Interviewer: Which surface does this nanobody cover on its target, a DUF7123 domain-containing protein from Methanomicrobiales?

The target sequence is: MVSDLELQTTAYNSTQQRIINYLKAGVSSGTRFFKAKYIAKELGISSRAVGTNLALLAEKCLELEIVQWGYSTSTTWMVKARQYLN

The starting nanobody is: EVQLVESGGGLVQAGGSLRLFCAASGFTFSDYDMAWLRQAPGKRREWVALIFTDGSTDYADSVRDRFTISRDNAKNTVSLQMNSLKPEDTAIYFCAAVRPGGIYNPDGPSSGAHWGQGTQVTVSS

This is the structural model for those sequences.
Amino acid sequence: MVSDLELQTTAYNSTQQRIINYLKAGVSSGTRFFKAKYIAKELGISSRAVGTNLALLAEKCLELEIVQWGYSTSTTWMVKARQYLN
Amino acid sequence: EVQLVESGGGLVQAGGSLRLFCAASGFTFSDYDMAWLRQAPGKRREWVALIFTDGSTDYADSVRDRFTISRDNAKNTVSLQMNSLKPEDTAIYFCAAVRPGGIYNPDGPSSGAHWGQGTQVTVSS
């Protein structure tokens, strides 16, 4: 059953969906860099909640490659579209 | 017209220090994130250091604790202090300006990103 497999792979809570939607803008053609606090400010969510959800999305997000970049206490996230064969 | 001009490159012995400068004009400098990238011979261009509009910074693992990026919004300049230089730091160094959340495409022009001509850094052993 295709719909059962899709249900297994796409469960995002509402906070995660808002973060994904914000991150998607423009990444199909390149790479974006973010601080969690920038996303927090734009979405009205605490920086801690953004950081926690970015870490979870880095493991499970199907559309975006989300990677920590750098070593500062204000963690930088690198985001790009996942590569597909074409 | 947007211009980024890098300077301060040169030849230096391993263990030495060098400071790069980038002079920016033609845009509202304080509205842009700034970056240094480098390209070693035969390698892809890589991100080295980032400084955001709020002054926060981050660095590639390979240069952590050795390089420091800074910006001066009054002078429209970005600098890169490079300490404890190694032969593997040999590269052309590029300054880049990116709108916050902007897109970088290393294979061609990108909207929201600008970069300069580069300055050569050569570290001898």
């Amino acid at each position: 059953m295709v719909s059962d497999l899709e249900l297994q792979t796409t469960a995002y809570n509402s906070t995660q969906q808002r973060i994904i939607n914000y991150l998607k803008a423009g990444v199909s053609s390149g790479t974006r860099f973010f601080k969690a606090k920038y996303i927090a400010k734009e979405l009205g969510i605490s920086s801690r909640a953004v950081g926690t959800n970015l870490a979870l999305l880095a493991e499970k997000c199907l559309e975006l490659e989300i990677v920590q970049w750098g070593y500062s206490t204000s963690t930088t996230w690198m985001v790009k579209a996942r590569q597909y064969l074409n | 017209e947007v211009q980024l001009v890098e300077s301060g490159g040169g030849l230096v012995q391993a263990g030495g220090s060098l400071r790069l400068f980038c002079a920016a004009s033609g845009f509202t400098f304080s509205d842009y994130d700034m970056a240094w990238l480098r390209q070693a011979p035969g390698k892809r261009r890589e991100w080295v250091a980032l400084i955001f509009t709020d002054g926060s910074t981050d660095y590639a693992d390979s240069v952590r604790d050795r390089f420091t990026i800074s910006r001066d919004n009054a002078k429209n300049t970005v600098s890169l202090q490079m300490n404890s230089l190694k032969p593997e730091d040999t590269a052309i160094y590029f300054c880049a300006a990116v709108r916050p959340g902007g897109i970088y495409n290393p294979d061609g022009p990108s909207s929201g990103a600008h970069w300069g001509q580069g300055t050569q850094v050569t570290v001898s052993s």

Designer: It covers a patch of strand, loop and helix rich in aromatic and positively charged side chains, using CDR2, CDR3 and part of its framework. The structures are computed, and every outcome is a prediction drawn from those modelled interfaces, with nothing measured. Numbering runs sequentially along each chain rather than following an antibody scheme.

Interviewer: The starting design is the running best for the first trial. What does p.Ile103Gln do?

Designer: Binder Ile103, in CDR3, grazes target Ser29, Thr31 and Arg32. The variant ranks lower. It has no reliable pose, so a preference for a nonpolar side chain is only a guess.

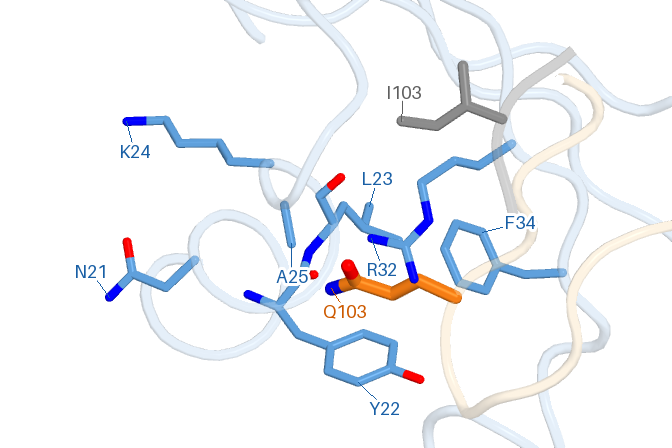
p.Ile103Gln overlaid on the earlier pose, with the old side chain gray, the new one orange, and target residues including Tyr22, Arg32 and Phe34 blue. Each close-up shows one of several predicted models, with close polar atoms joined by dashes; some don't hold up in repeat predictions, and the text doesn't count them.

Interviewer: What about p.Asp54Leu, in CDR2?

Designer: Binder Asp54 forms a salt bridge with target Lys37. Replacing it is expected to reduce affinity. The new contacts are uncertain, but leucine cannot pair with a charge, which may explain the loss.

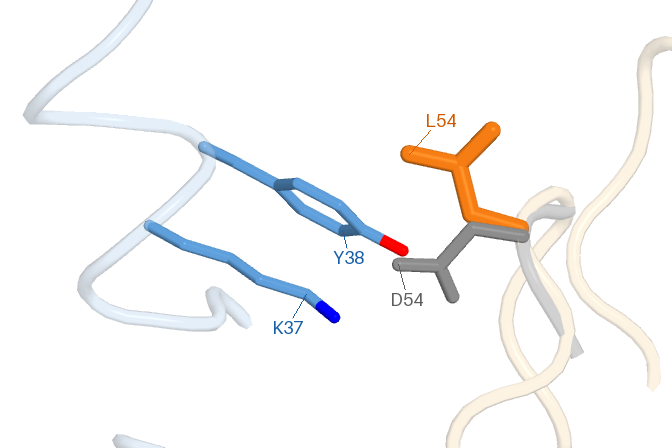
p.Asp54Leu overlaid on the earlier pose, beside target Lys37 and Tyr38.

Interviewer: And p.Asp58Trp?

Designer: Binder Asp58, also in CDR2, makes a salt bridge with target Lys35 and lies against Trp69, Gly70, Ser72 and Thr76. It hydrogen bonds to the backbone of Tyr71 and Ser72, and to the Ser72 and Thr76 side chains. Tryptophan ranks lower. No dependable pose emerges; its large ring plausibly crowds this loop.

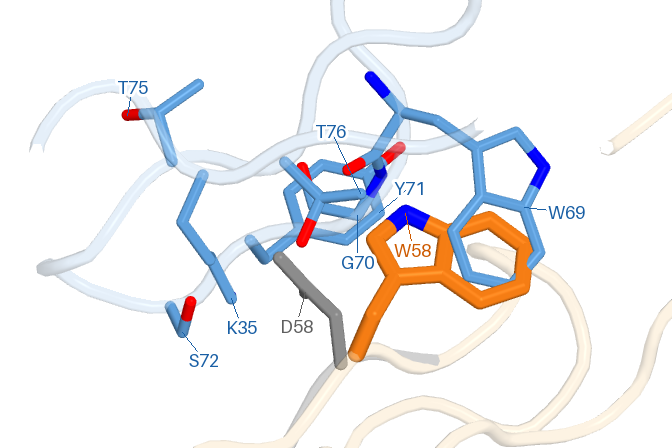
p.Asp58Trp overlaid on the earlier pose, near target Lys35, Trp69, Ser72 and Thr76.

Interviewer: How does p.Asp58Gly + p.Ala113Gln fare?

Designer: Binder Asp58 holds that same polar network, while Ala113 in CDR3 has no lasting target contact. The pair is expected to enhance affinity greatly, and both mutations carry forward in the new running best.

Gly58 only brushes target Trp69, Tyr71, Ser72 and Thr76, and Gln113 makes no steady contact. However, binder Tyr59 gains a backbone-to-backbone hydrogen bond with target Tyr71, binder Asp61 meets target Gly70, and binder Phe52 trades target Tyr38 for Phe33. Binder Trp47 loses target Trp69. Glycine may let the backbones settle closer, though neither mutation is tested alone.

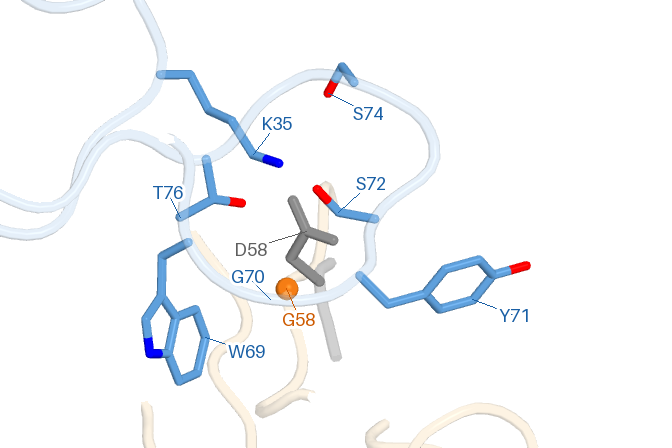
p.Asp58Gly with target Lys35, Trp69, Tyr71, Ser72 and Thr76.

Interviewer: What happens with p.Tyr104Gln?

Designer: In the running best, CDR3 Tyr104 rests against target Phe33 and shares a backbone-to-backbone hydrogen bond with Thr31. This trial ranks far lower. Glutamine contacts target Arg32 instead, and binder Pro100 and Ile103 lose contacts too, although Trp47 and Phe52 regain their earlier ones. The aromatic ring probably helps seat the whole loop.

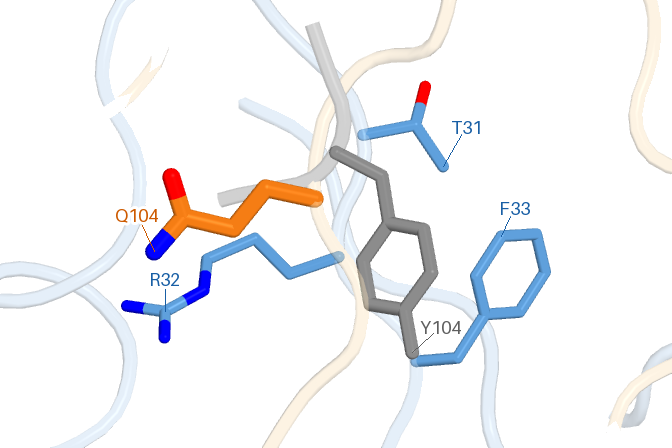
p.Tyr104Gln with target Thr31, Arg32 and Phe33.

Interviewer: And p.Thr57Ala + p.Gly101Lys?

Designer: Both binder residues make backbone hydrogen bonds, CDR2 Thr57 to target Lys35 and CDR3 Gly101 to target Arg32. The combination is expected to reduce affinity sharply. Its placement is unresolved. Lysine near an arginine could be repelled, but the two effects cannot be separated.

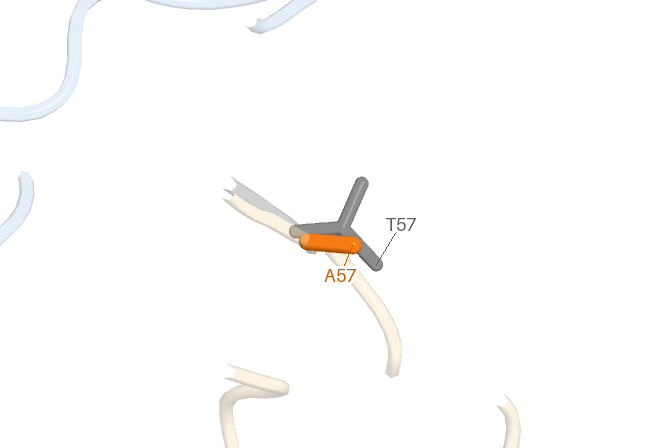
p.Thr57Ala overlaid on the earlier pose, with no target residue close enough to draw.

Interviewer: What does p.Ile103Pro do?

Designer: Binder Ile103 now nestles against target Gly26, Gly30 and Arg32. With proline, the design ranks much lower. The new ring only skims target Gly26, Ser29, Thr31 and Arg32, suggesting that it lacks isoleucine's reach or bends the loop unfavorably.

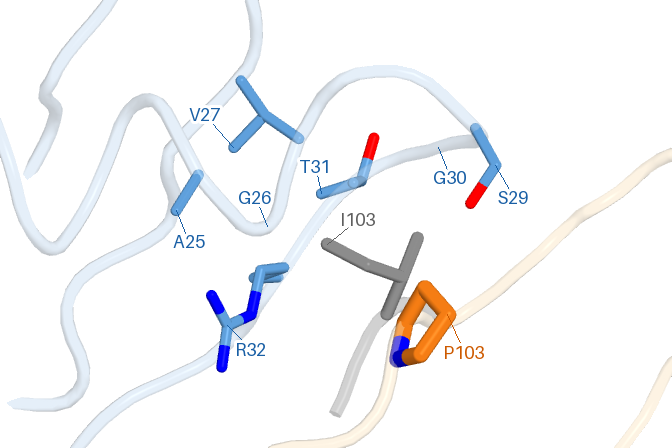
p.Ile103Pro with target Gly26, Ser29, Gly30, Thr31 and Arg32.

Interviewer: How about p.Ser56Asn + p.Tyr104Pro?

Designer: CDR2 Ser56 lightly touches target Lys35 and Ser74, while binder Tyr104 holds target Thr31 and Phe33. Together the mutations rank far lower. There is no trustworthy pose, but proline lacks both an aromatic ring and a backbone NH, so it is a reasonable suspect. This pair alone cannot settle that.

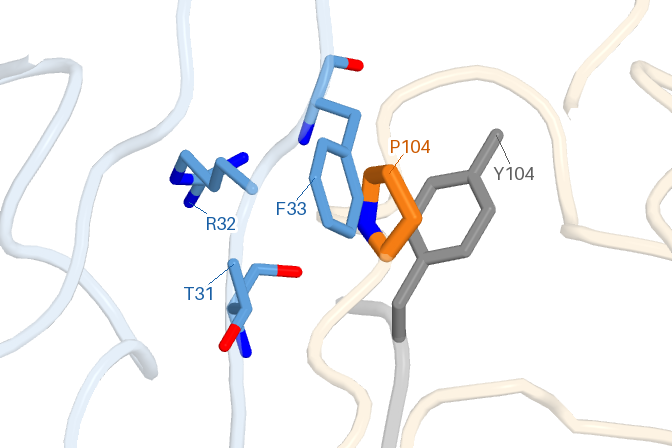
p.Tyr104Pro from the double variant, overlaid on the earlier pose near target Thr31, Arg32 and Phe33.

Interviewer: What about p.Phe52Met?

Designer: CDR2 Phe52 lies across target Phe33, Phe34 and Lys35. Methionine is expected to reduce affinity substantially. The variant cannot be placed with confidence; perhaps a flexible nonpolar chain is a poor substitute for a flat ring.

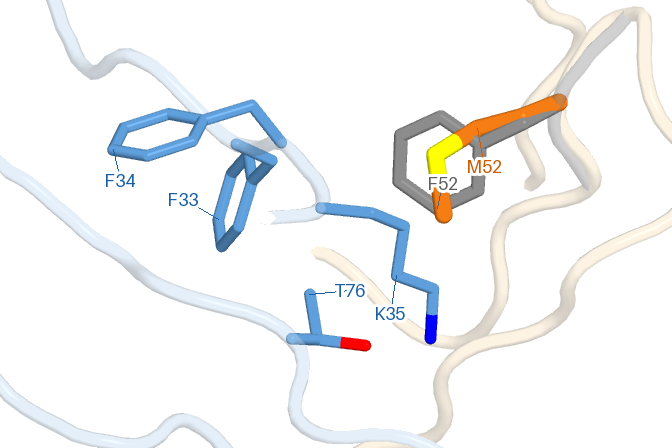
p.Phe52Met overlaid on the earlier pose, with target Phe33, Phe34, Lys35 and Thr76.

Interviewer: And p.Tyr104Pro by itself?

Designer: It replaces the binder tyrosine that engages target Thr31 and Phe33, and it ranks far lower. The pose is again uncertain. Proline is therefore enough for a large predicted loss without p.Ser56Asn, and as with glutamine, the missing aromatic ring may be why.

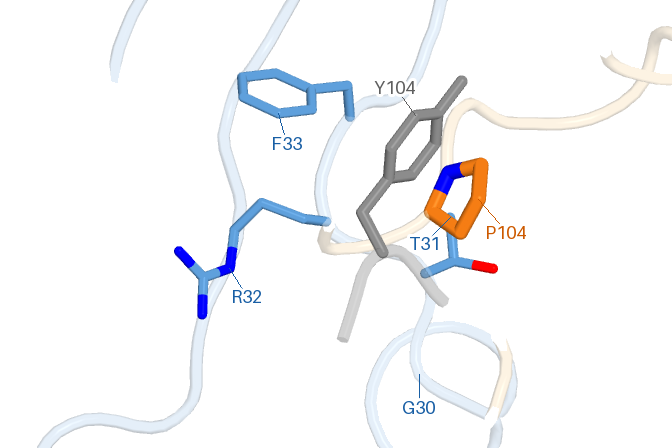
p.Tyr104Pro with target Gly30, Thr31, Arg32 and Phe33.

Interviewer: How does p.Phe52Val compare with the running best?

Designer: The binder ring being replaced covers target Phe33 through Lys35. Valine ranks much lower. No clear pose is available, but taken with methionine, the result suggests that being hydrophobic is insufficient here and that size and shape matter.

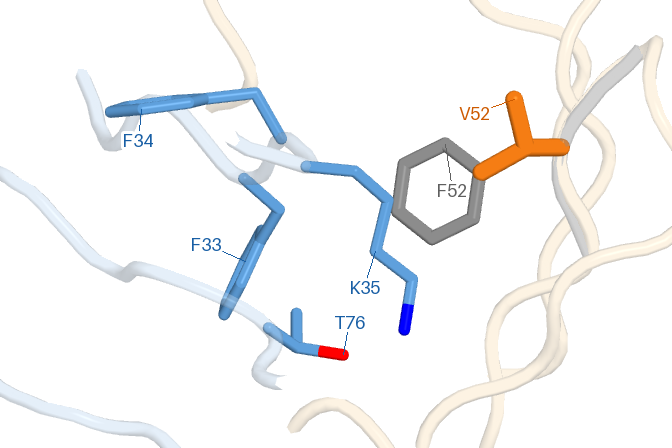
p.Phe52Val overlaid on the earlier pose, with target Phe33, Phe34, Lys35 and Thr76.

Interviewer: What of p.Phe52Val + p.Gly101Ile?

Designer: This changes that same ring and the binder glycine bonded to target Arg32. The pair is expected to reduce affinity greatly. Its contacts are unresolved, and since valine alone does comparable damage, little can be learned about the isoleucine.

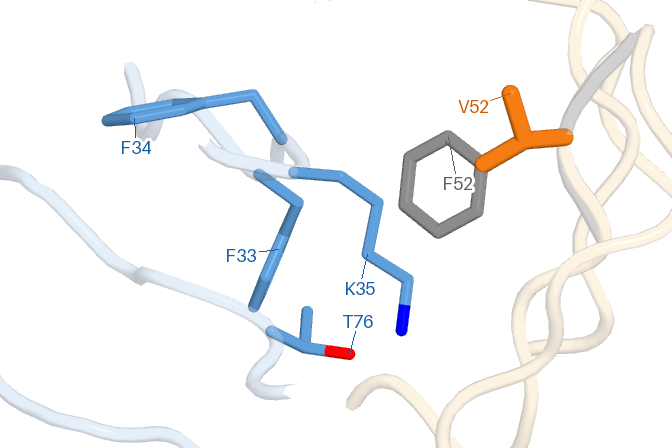
p.Phe52Val from the double variant, overlaid on the earlier pose near target Phe33, Phe34 and Lys35.

Interviewer: And p.Gly101Val?

Designer: Binder Gly101 reaches target Arg32 through its backbone. This variant ranks far lower. The pose shifts, with valine touching target Tyr22 and Phe34 and making a backbone hydrogen bond to Tyr22. Binder Trp47 regains target Trp69, but binder Pro100 loses target Tyr38 and binder Ile103 loses target Gly26. Adding a side chain seems to displace the loop, at a cost the new contacts do not repay.

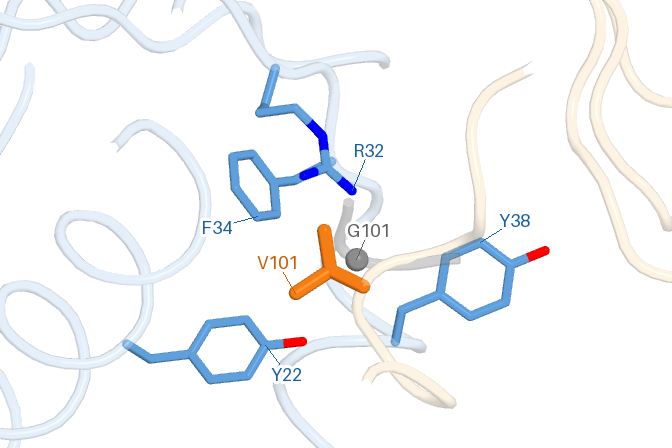
p.Gly101Val with target Tyr22, Arg32, Phe34 and Tyr38.

Interviewer: What happens with p.Pro100Leu?

Designer: CDR3 Pro100 sits against target Tyr38 and makes a backbone hydrogen bond to it. The mutation is expected to enhance affinity, and it joins the running best. Leucine keeps the packing against Tyr38 without the hydrogen bond, so the contacts do not readily explain the gain. It may fit the ring better or relax the loop.

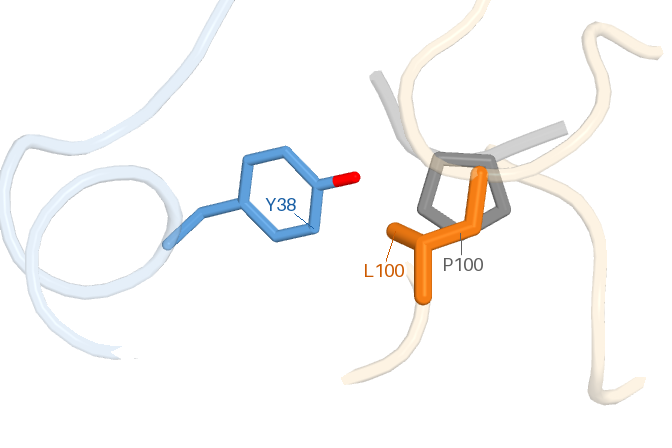
p.Pro100Leu with target Tyr38.

Interviewer: How about p.Leu50Tyr + p.Gly58Glu?

Designer: CDR2 Leu50 packs against target Phe33 and Trp69, while binder Gly58 grazes target Trp69, Tyr71, Ser72 and Thr76. Against the updated running best, the pair ranks far lower. No convincing pose is found. Both mutations add bulk, so either might crowd the interface.

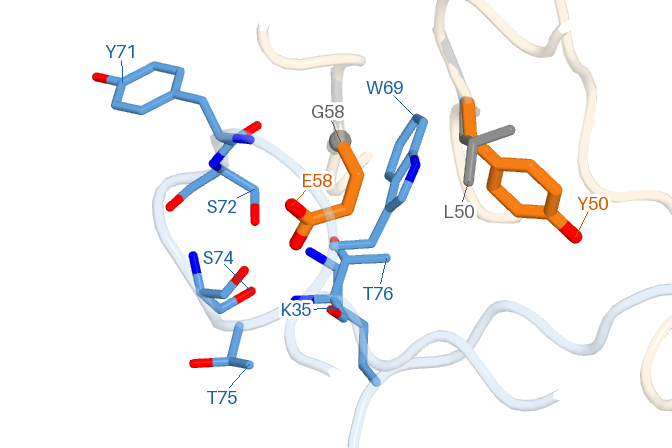
p.Leu50Tyr + p.Gly58Glu overlaid on the earlier pose, near target Lys35, Trp69, Tyr71 and Thr76.

Interviewer: And p.Ile103Pro + p.Tyr104Pro?

Designer: Binder Ile103 now contacts target Val27 as well as Gly26, Gly30 and Arg32, and binder Tyr104 still holds target Thr31 and Phe33. The two prolines are expected to reduce affinity sharply. Their contacts are uncertain, but each also does poorly alone, and together they probably distort this stretch of CDR3.

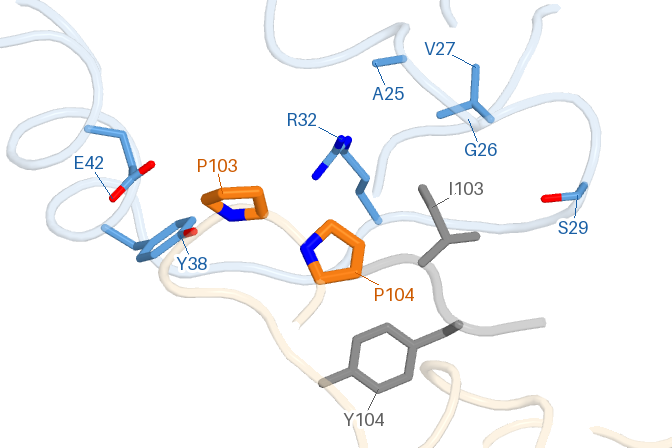
p.Ile103Pro + p.Tyr104Pro overlaid on the earlier pose, near target Gly26, Val27, Arg32 and Tyr38.

Interviewer: What does p.Leu50Tyr + p.Leu100Pro do?

Designer: Binder Leu50 touches target Phe33 and Trp69, and binder Leu100 touches target Tyr38. The result ranks much lower, with no reliable pose. Restoring proline alone would simply recover the previous running best, which has a defined pose, so the further damage points to Tyr50. It may be too bulky or polar for the spot beside those two rings.

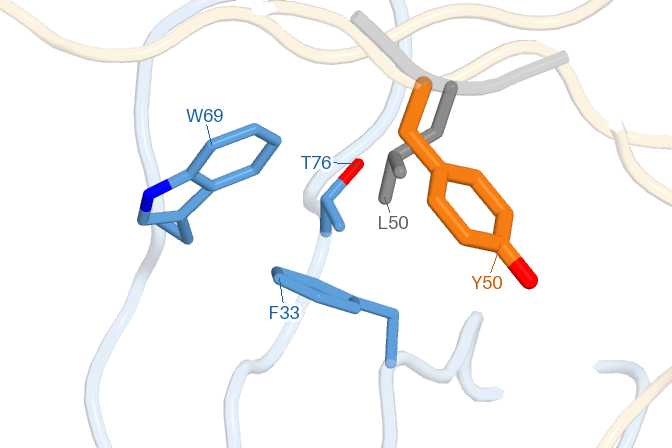
p.Leu50Tyr with target Phe33, Trp69 and Thr76.

Interviewer: What about p.Thr57Pro + p.Gly58Ala?

Designer: Binder Thr57 hydrogen bonds through its backbone to target Lys35, and binder Gly58 skims the target loop around Tyr71. This trial ranks far lower. Its pose is unresolved. Both mutations restrict the backbone and might disturb its fit to that loop, but neither can be singled out.

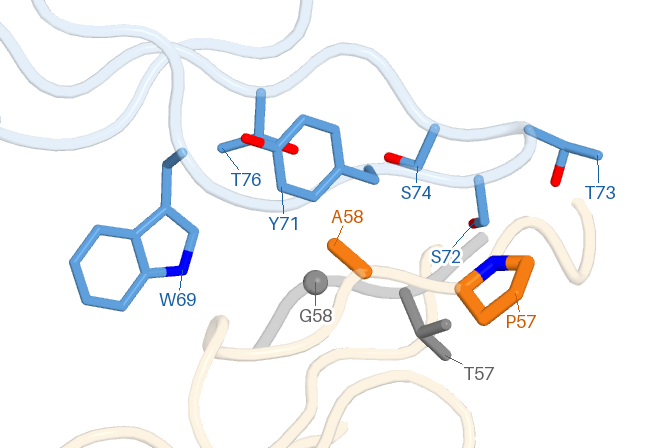
p.Thr57Pro + p.Gly58Ala with target Trp69, Tyr71, Ser72 and Thr76.

Interviewer: Which design ranks highest overall?

Designer: The one carrying p.Asp58Gly + p.Pro100Leu + p.Ala113Gln. It ranks far higher than the start, and its interface is predicted with confidence.

Its sequence is: EVQLVESGGGLVQAGGSLRLFCAASGFTFSDYDMAWLRQAPGKRREWVALIFTDGSTGYADSVRDRFTISRDNAKNTVSLQMNSLKPEDTAIYFCAAVRLGGIYNPDGPSSGQHWGQGTQVTVSS

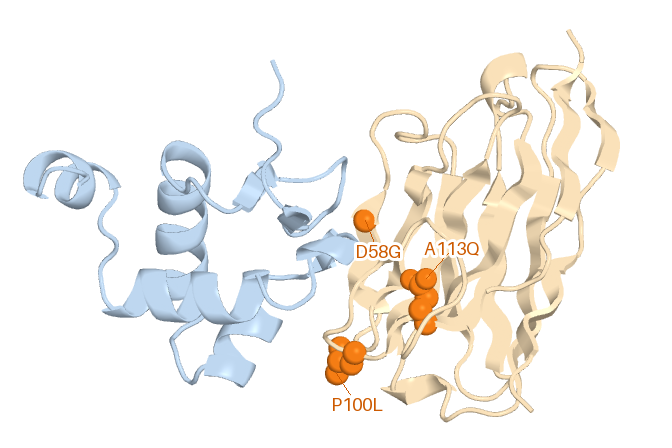
The whole final complex, with the target pale blue, the binder pale orange and the side chains that differ from the start as orange spheres.

Interviewer: What does this target want from a binder?

Designer: The predictions favor nonpolar packing around target Phe33, supplied by binder Trp47, Leu50, Phe52 and Tyr104. They prefer aromatic rings at 52 and 104, and leucine over tyrosine at 50. In CDR3 they also favor Leu100 against target Tyr38, glycine at 101, and Ile103 against target Gly26, Val27, Gly30 and Arg32.

Backbone hydrogen bonds frame that core, joining binder Thr57, Tyr59, Gly101 and Tyr104 to target Lys35, Tyr71, Arg32 and Thr31, respectively. Framework Ala60, Asp61 and Arg64 cover the target loop from Trp69 to Tyr71. Beside that loop, glycine appears preferable at binder position 58 despite aspartate's polar contacts, although it is only seen together with Gln113. Aspartate is favored over leucine at 54 in the starting design, though its salt bridge is not among the final contacts.

The predictions argue against bulk at binder positions 58 and 101, proline or glutamine at 103 and 104, and exchanging the ring at 52 for a smaller or more flexible side chain.